Mutating a minibinder against a Kordiimonas DUF3892 protein

The surface that this minibinder covered was a patch of strands and loops on a DUF3892 domain-containing protein from Kordiimonas. It offered a glycine, a proline and a tyrosine in a row, a leucine and a phenylalanine nearby, and several charged side chains. No experimental measurements were used, so all structures and binding effects here are computational predictions.

Target sequence: MPSTYDVSAVRKDESLNSFEQVTHLYVPSYDGSFWEIPQEEAIEGIRCGRFEFYIGVEGHKRQKLVIARGPYGYYLKTSDDKLEPLSLLSLPEPKEEMLA

Starting binder sequence: SIIAEFRRRASQVSGLPPREQVALLREIAEIYVQFAAENSPEATLEVARALKAAVEEEFPTFSPQLQRRARKFLEFLADQVRELEREVAEEAQQ

Structure prediction before any mutation:
Amino acid sequence: MPSTYDVSAVRKDESLNSFEQVTHLYVPSYDGSFWEIPQEEAIEGIRCGRFEFYIGVEGHKRQKLVIARGPYGYYLKTSDDKLEPLSLLSLPEPKEEMLA
Amino acid sequence: SIIAEFRRRASQVSGLPPREQVALLREIAEIYVQFAAENSPEATLEVARALKAAVEEEFPTFSPQLQRRARKFLEFLADQVRELEREVAEEAQQ
Repeated sequence: MPSTYDVSAVRKDESLNSFEQVTHLYVPSYDGSFWEIPQEEAIEGIRCGRFEFYIGVEGHKRQKLVIARGPYGYYLKTSDDKLEPLSLLSLPEPKEEMLA
Repeated sequence: SIIAEFRRRASQVSGLPPREQVALLREIAEIYVQFAAENSPEATLEVARALKAAVEEEFPTFSPQLQRRARKFLEFLADQVRELEREVAEEAQQ
């Protein structure tokens, strides 16, 4: 069975188009630290059945991240996203403390 | 006009450095995505079909680097056509 993770933040490169803009996912750990994962690595983990990733608003049903075929290659989105990964793009950037 | 823009730029691509050749498809994709966001499924379907056909027609003239990128773009357009065909058909059945 895959490990399940909740994504709380993303790193973005705003010079890129919306499909490539999310470069890393951030998953909180029990000890208050964060696991920073390149999107390409997250995609590979999903593809081979090691990982599942979710996003969601507290008190609402979590949305699973799925691999989609975009105009520039594979990327992650939720099923509710029509094409652009708007749900993932709406997550906050990590705070500077987390990046240190 | 996205088809005309693609054909115009495709006719000039062989004279460009490889990195600039790949930029053609990235820029055309940007125009397509904006069109899809701003237009009906029916209008988008027509453009997706025409763009896919145009890219397929030019494909043999592309460099190997551009062909690798174009295959990914063609796969995306094929998915778009299938998804849009379902959407248009469902609306017609309503």

The starting binder met this patch with its second and fourth helices. From helix 2, Arg26, Ala29 and Glu30 gathered around target Tyr72, and Arg26 also formed a salt bridge with target Glu20. Helix 4 lay against target Arg69, Gly70, Pro71, Tyr72 and Leu83. Each mutant was made from and compared with the best design so far, called the template, which at first was the starting binder.

Carrying F76W, the binder was predicted to bind far worse than the template. Phe76, on helix 4, had rested against target Gly70, Pro71 and Leu83, where glycine's lack of a side chain can let a flat ring approach the backbone. With tryptophan, the binder could not be placed reliably on the target, perhaps because the larger ring did not fit.

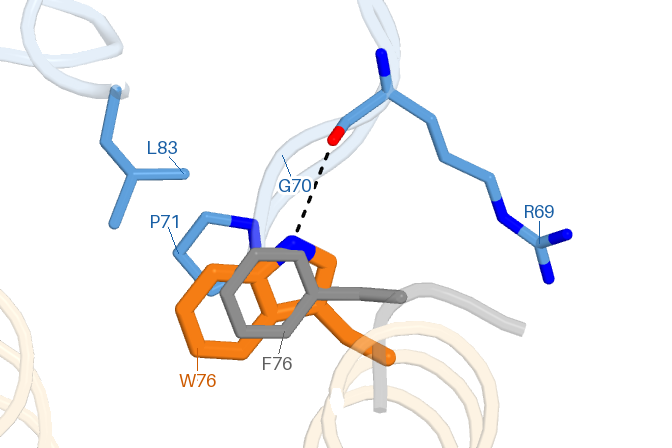
F76W, with the old side chain in gray, the new one in orange, and target Arg69, Gly70, Pro71 and Leu83 in blue. Dashes in these pictures mark polar contacts in a single prediction; some don't hold up in repeat predictions, and the text doesn't count them.

Given V33R, the mutant was expected to fall far short of the template in binding. Val33, on helix 2, had touched target Phe19 and Glu84. An arginine might in principle pair with that glutamate, but no dependable complex emerged. A long, charged side chain was probably hard to accommodate where a compact, nonpolar one had met an aromatic ring.

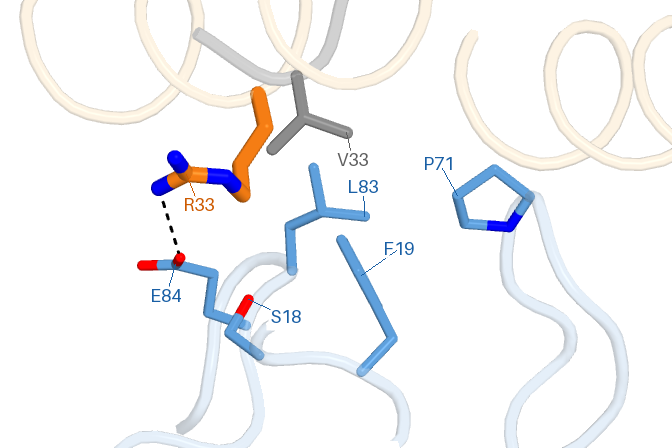
V33R beside target Phe19, Pro71, Leu83 and Glu84.

The predicted effect of F76Q on binding was strongly detrimental. The ring that had covered target Gly70, Pro71 and Leu83 was gone, and the binder's position became uncertain. A flexible, polar amide was likely a poor substitute on this largely nonpolar surface.

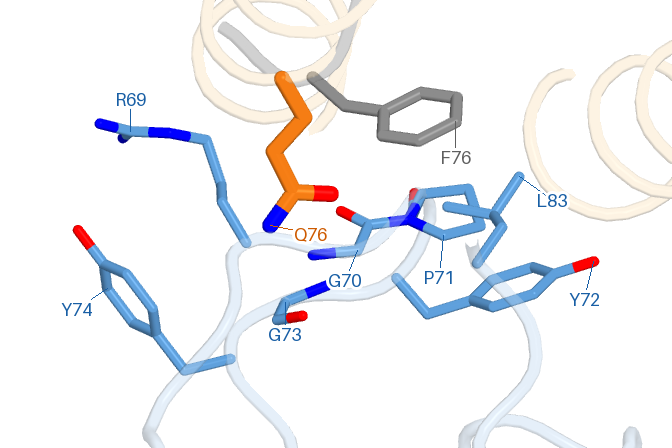
F76Q, laid onto the template's pose, near target Gly70, Pro71 and Leu83.

Carrying R69Q, the binder was predicted to bind better than the template. The binder's own Arg69, on helix 4, had leaned on target Tyr72, whereas the glutamine kept no consistent contact with the target. Losing a contact does not explain the gain. The mutant became the new template.

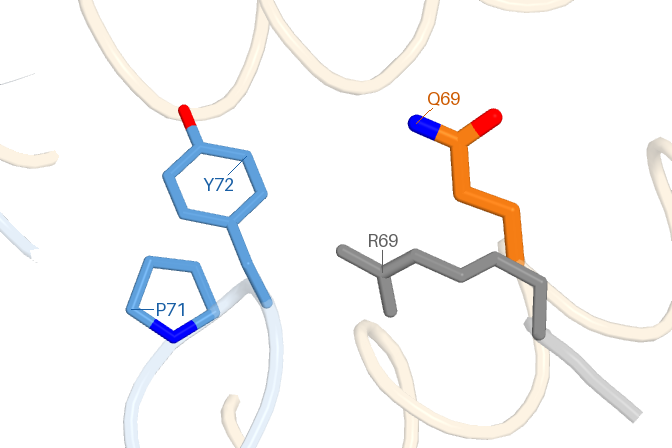
R69Q on the binder, with target Pro71 and Tyr72.

Given F73K, the mutant was expected to bind much less well than the template. Phe73, on helix 4, had lain against target Pro71. The lysine still touched that proline and added a hydrogen bond to its backbone, but the backbone hydrogen bond between binder Arg26 and target Tyr72 disappeared. Aromatic rings stack well on proline, and the new bond apparently could not repay what was lost.

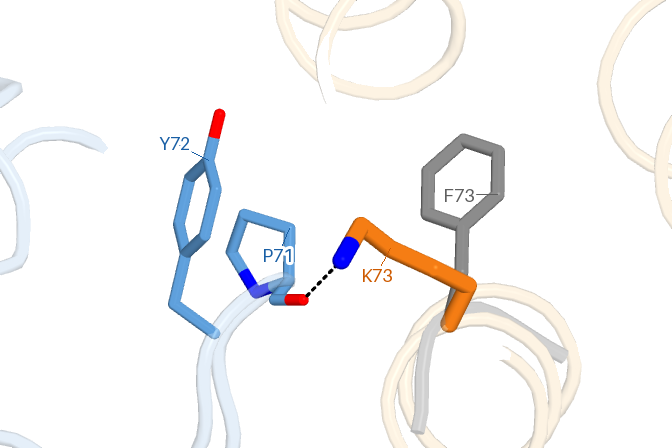
F73K next to target Pro71 and Tyr72.

The computed effect of E75D and F76L together was a large loss of binding. On helix 4, Glu75 had formed a salt bridge with target Arg69, while Phe76 had met the nonpolar patch around target Pro71. The mutant had no well-defined binding position. Both mutations kept the broad chemistry but shortened the side chain, so reach may have mattered, although their effects could not be separated.

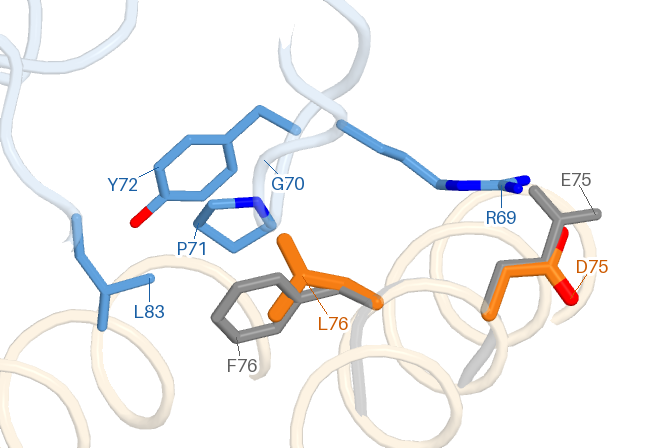
E75D and F76L, laid onto the template's pose, with target Arg69, Gly70, Pro71 and Leu83.

Carrying V33E and F76H, the binder was modelled as binding far worse than the template. Val33 and Phe76 had both supplied nonpolar contacts, and no trustworthy arrangement was found without them. The new glutamate may have been repelled by target Glu84, and histidine offered target Pro71 and Leu83 a smaller, more polar ring. Either or both could have been responsible.

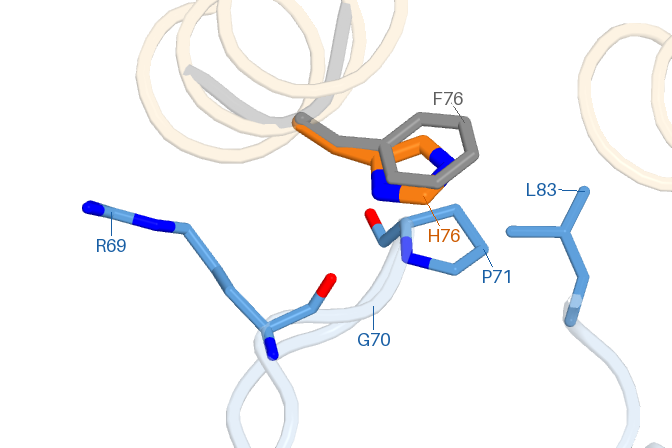
F76H, laid onto the template's pose, with target Arg69, Gly70, Pro71 and Leu83.

Given N39D, the mutant was expected to surpass the template in binding. Asn39, in a binder loop, had only grazed target Lys82, and the aspartate made no lasting contact, so there was no salt bridge to credit. Elsewhere, binder Lys72 came to rest against target Tyr72, which suggests an indirect benefit. The template now carried R69Q and N39D.

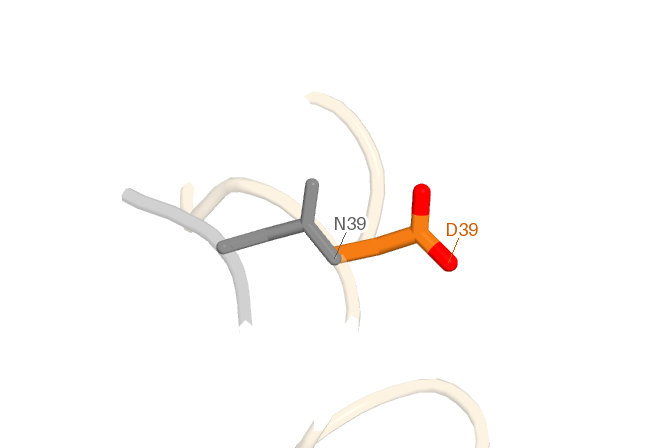
N39D, with no target residue close enough to be drawn.

The predicted effect of F76S with E87V was severely detrimental to binding. Both sat on helix 4, where Phe76 had fitted against target Gly70, Pro71 and Leu83, while Glu87 had merely brushed target Lys82. How the mutant would dock was unclear. Trading the ring for a small hydroxyl group seems the likelier cause, but E87V was not tested alone.

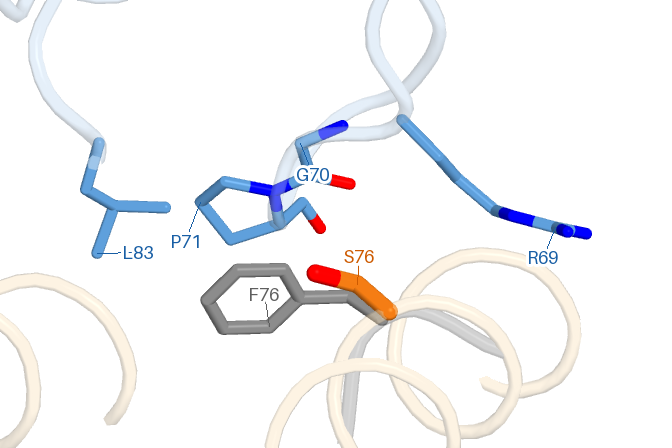
F76S, laid onto the template's pose, near target Arg69, Gly70, Pro71 and Leu83.

Carrying Q80I, the binder was predicted to bind worse than the template. Gln80, on helix 4, made only glancing contact with target Leu83 in this template, and the isoleucine did the same. A nonpolar side chain near a leucine looks attractive, but it brought no closer packing, and the contacts left the decline unexplained.

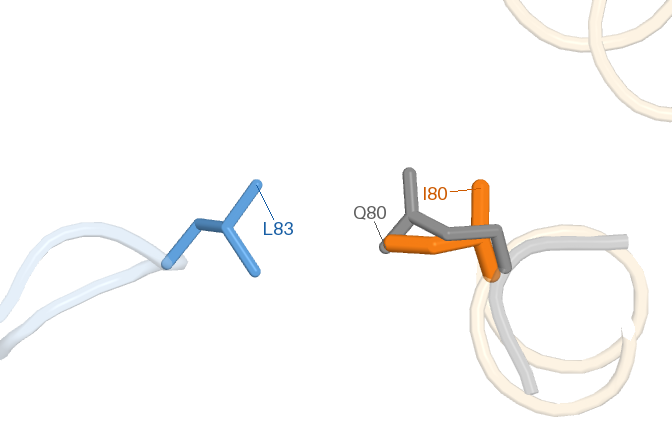
Q80I beside target Leu83.

Given F76W, now alongside R69Q and N39D, the mutant was expected to trail the template in binding by a wide margin. The fit of Phe76 against target Gly70, Pro71 and Leu83 again gave way to an uncertain complex. The mutations carried forward had apparently made no room for the larger ring.

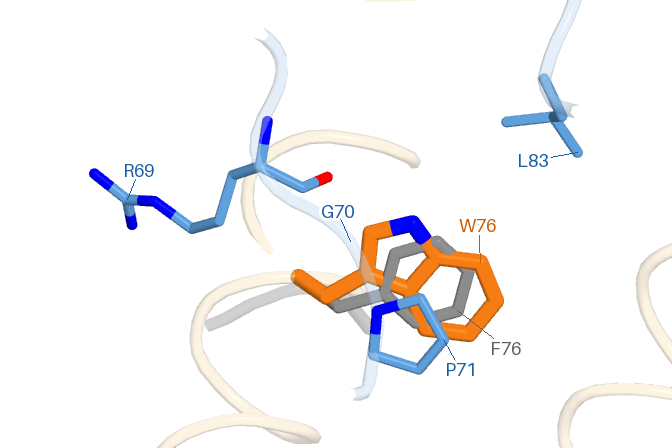
F76W with target Arg69, Gly70, Pro71 and Leu83.

The modelled effect of Q69V and F76Y on binding was strongly unfavorable. Binder Gln69 had only skimmed target Pro71 and Tyr72, whereas Phe76 had been closely packed, and the mutant found no convincing position on the target. Tyrosine adds just a hydroxyl, which may have lacked space or a hydrogen-bond partner. Valine, which is less suited to helices than glutamine, could also have contributed.

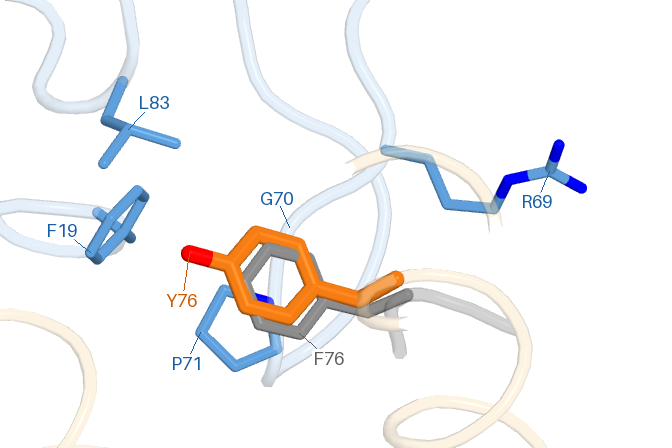
F76Y among target Phe19, Arg69, Gly70, Pro71 and Leu83.

Carrying A37K and E75L, the binder was predicted to bind better than the template. Ala37, on helix 2, had made no stable contact, but the longer lysine lay against target Glu84 and formed a salt bridge with it. Leu75 gave up the salt bridge that Glu75 had made with target Arg69, yet stayed against that residue, plausibly along its hydrocarbon stem. Meanwhile, binder Val33 lost touch with target Glu84, and binder Arg82 came near the similarly charged target Arg69. The trade appeared worthwhile overall, though neither mutation could be credited alone. Both joined the template.

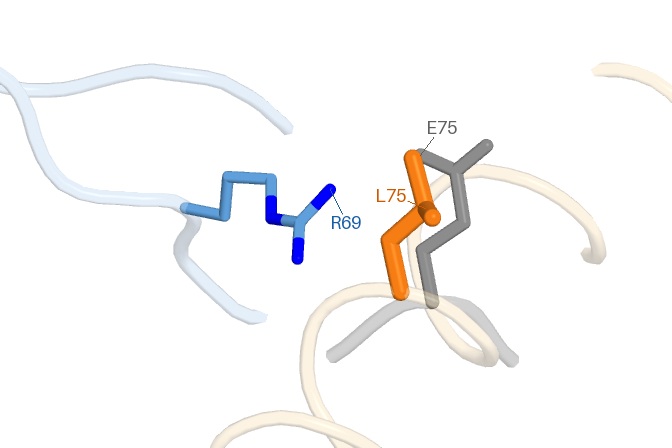
E75L beside target Arg69.

Given V33M and K72Q, the mutant was expected to fall short of the template in binding. Met33 kept the valine's contact with target Phe19 and also reached target Pro71 and Leu83. On helix 4, Lys72 had touched target Tyr72 and Gly73, but the glutamine retained only the glycine. Binder Arg26 also lost its backbone hydrogen bond with target Tyr72, and binder Lys37 its packing against target Glu84. These losses may have outweighed the methionine's extra contacts, whichever mutation caused them.

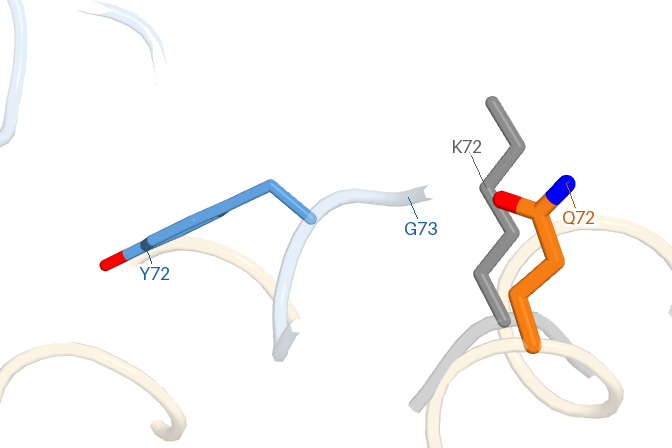
K72Q on the binder, with target Tyr72 and Gly73.

The predicted effect of D79P on binding was highly detrimental. Asp79 had formed a salt bridge with target Arg69, whereas the proline had no persistent contact. Binder Arg82 was no longer close to that arginine, but any relief from repulsion was apparently insufficient. Proline lacks the backbone hydrogen that helices rely on, so it may also have distorted helix 4.

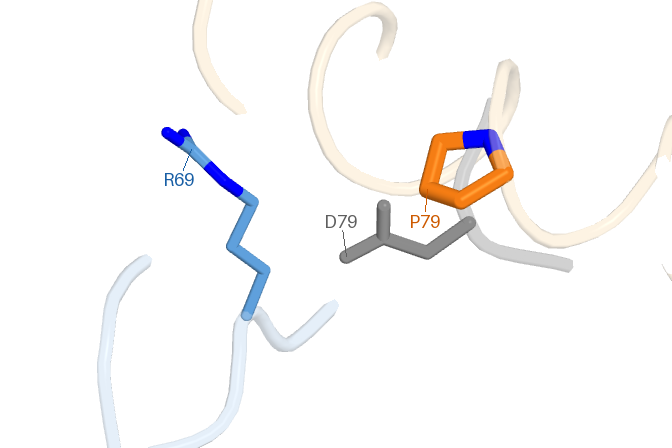
D79P near target Arg69.

Carrying L75V and F76L, the binder was computed to bind far worse than the template. Leu75 had lain against target Arg69 and Phe76 against target Gly70, Pro71 and Leu83, but with both shortened the binder could not be positioned with confidence. This echoed the earlier pair containing F76L, casting suspicion on the lost ring without isolating it.

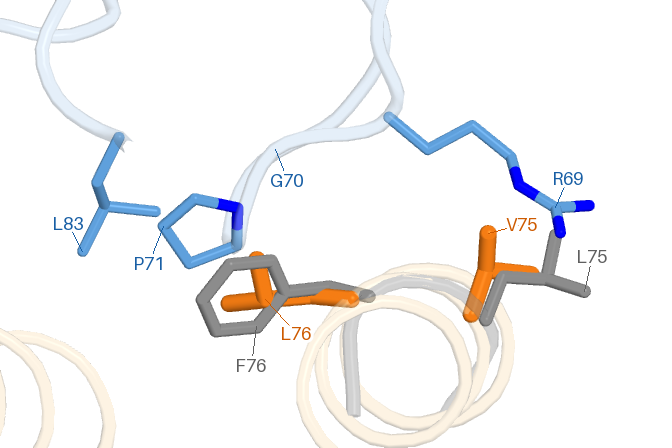
L75V and F76L, laid onto the template's pose, with target Arg69, Gly70, Pro71 and Leu83.

Given D79Y, the mutant was expected to bind less well than the template. The salt bridge from Asp79 to target Arg69 vanished, the tyrosine found no regular partner, and binder Lys72 lost contact with target Gly73. Both replacements at position 79 removed the negative charge, which likely mattered, and the milder decline here fits with tyrosine being easier on a helix than proline.

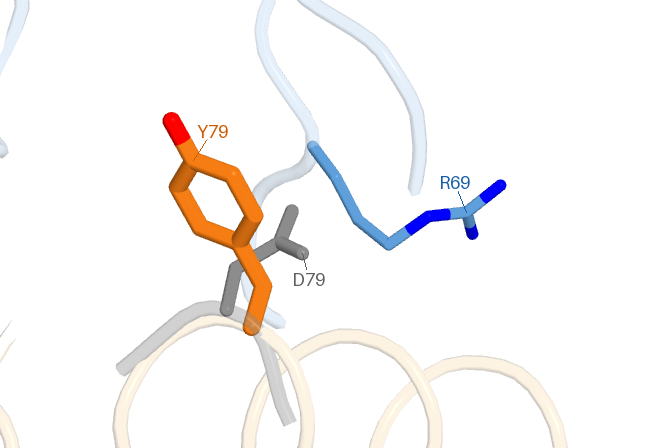
D79Y near target Arg69.

The best design overall carried A37K, N39D, R69Q and E75L. It was predicted to bind far better than the starting binder, and its interface was modelled with confidence.

Final binder sequence: SIIAEFRRRASQVSGLPPREQVALLREIAEIYVQFAKEDSPEATLEVARALKAAVEEEFPTFSPQLQRQARKFLLFLADQVRELEREVAEEAQQ

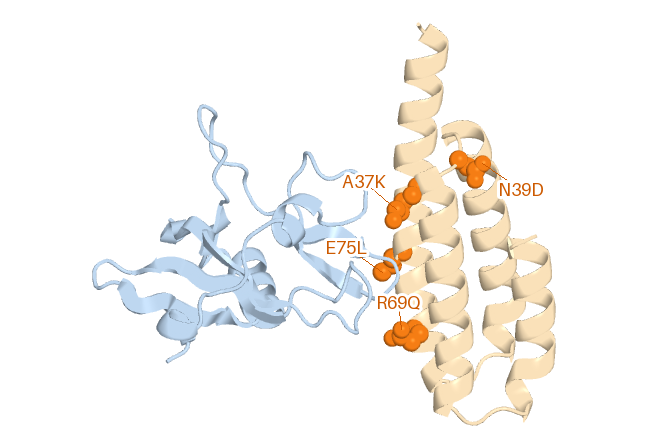
The whole final complex, with the target in pale blue, the binder in pale orange and the side chains that differ from the start as orange spheres.

Above all, the predictions favored a pair of phenylalanines on helix 4, with Phe73 against target Pro71 and Phe76 against target Gly70, Pro71 and Leu83. Every mutant that replaced either fared far worse, although only tryptophan and glutamine were tested alone at position 76, and only lysine at position 73. On helix 2, the best design kept a compact, nonpolar Val33 against target Phe19. Binder Arg26, Ala29 and Lys72 surrounded target Tyr72.

Around this core, the predictions favored complementary charges. Binder Asp79 paired with target Arg69, and the final model also joined binder Arg26, Lys37 and Glu87 to target Glu20, Glu84 and Lys82, respectively. Leucine served at binder position 75, at least alongside Lys37, while Asp39 and Gln69 were preferred for reasons their own contacts did not reveal. The changes to avoid, by these predictions, were resizing the ring at position 76 or making it polar, putting charge at positions 33 or 73, and giving up the acid at position 79, especially for proline.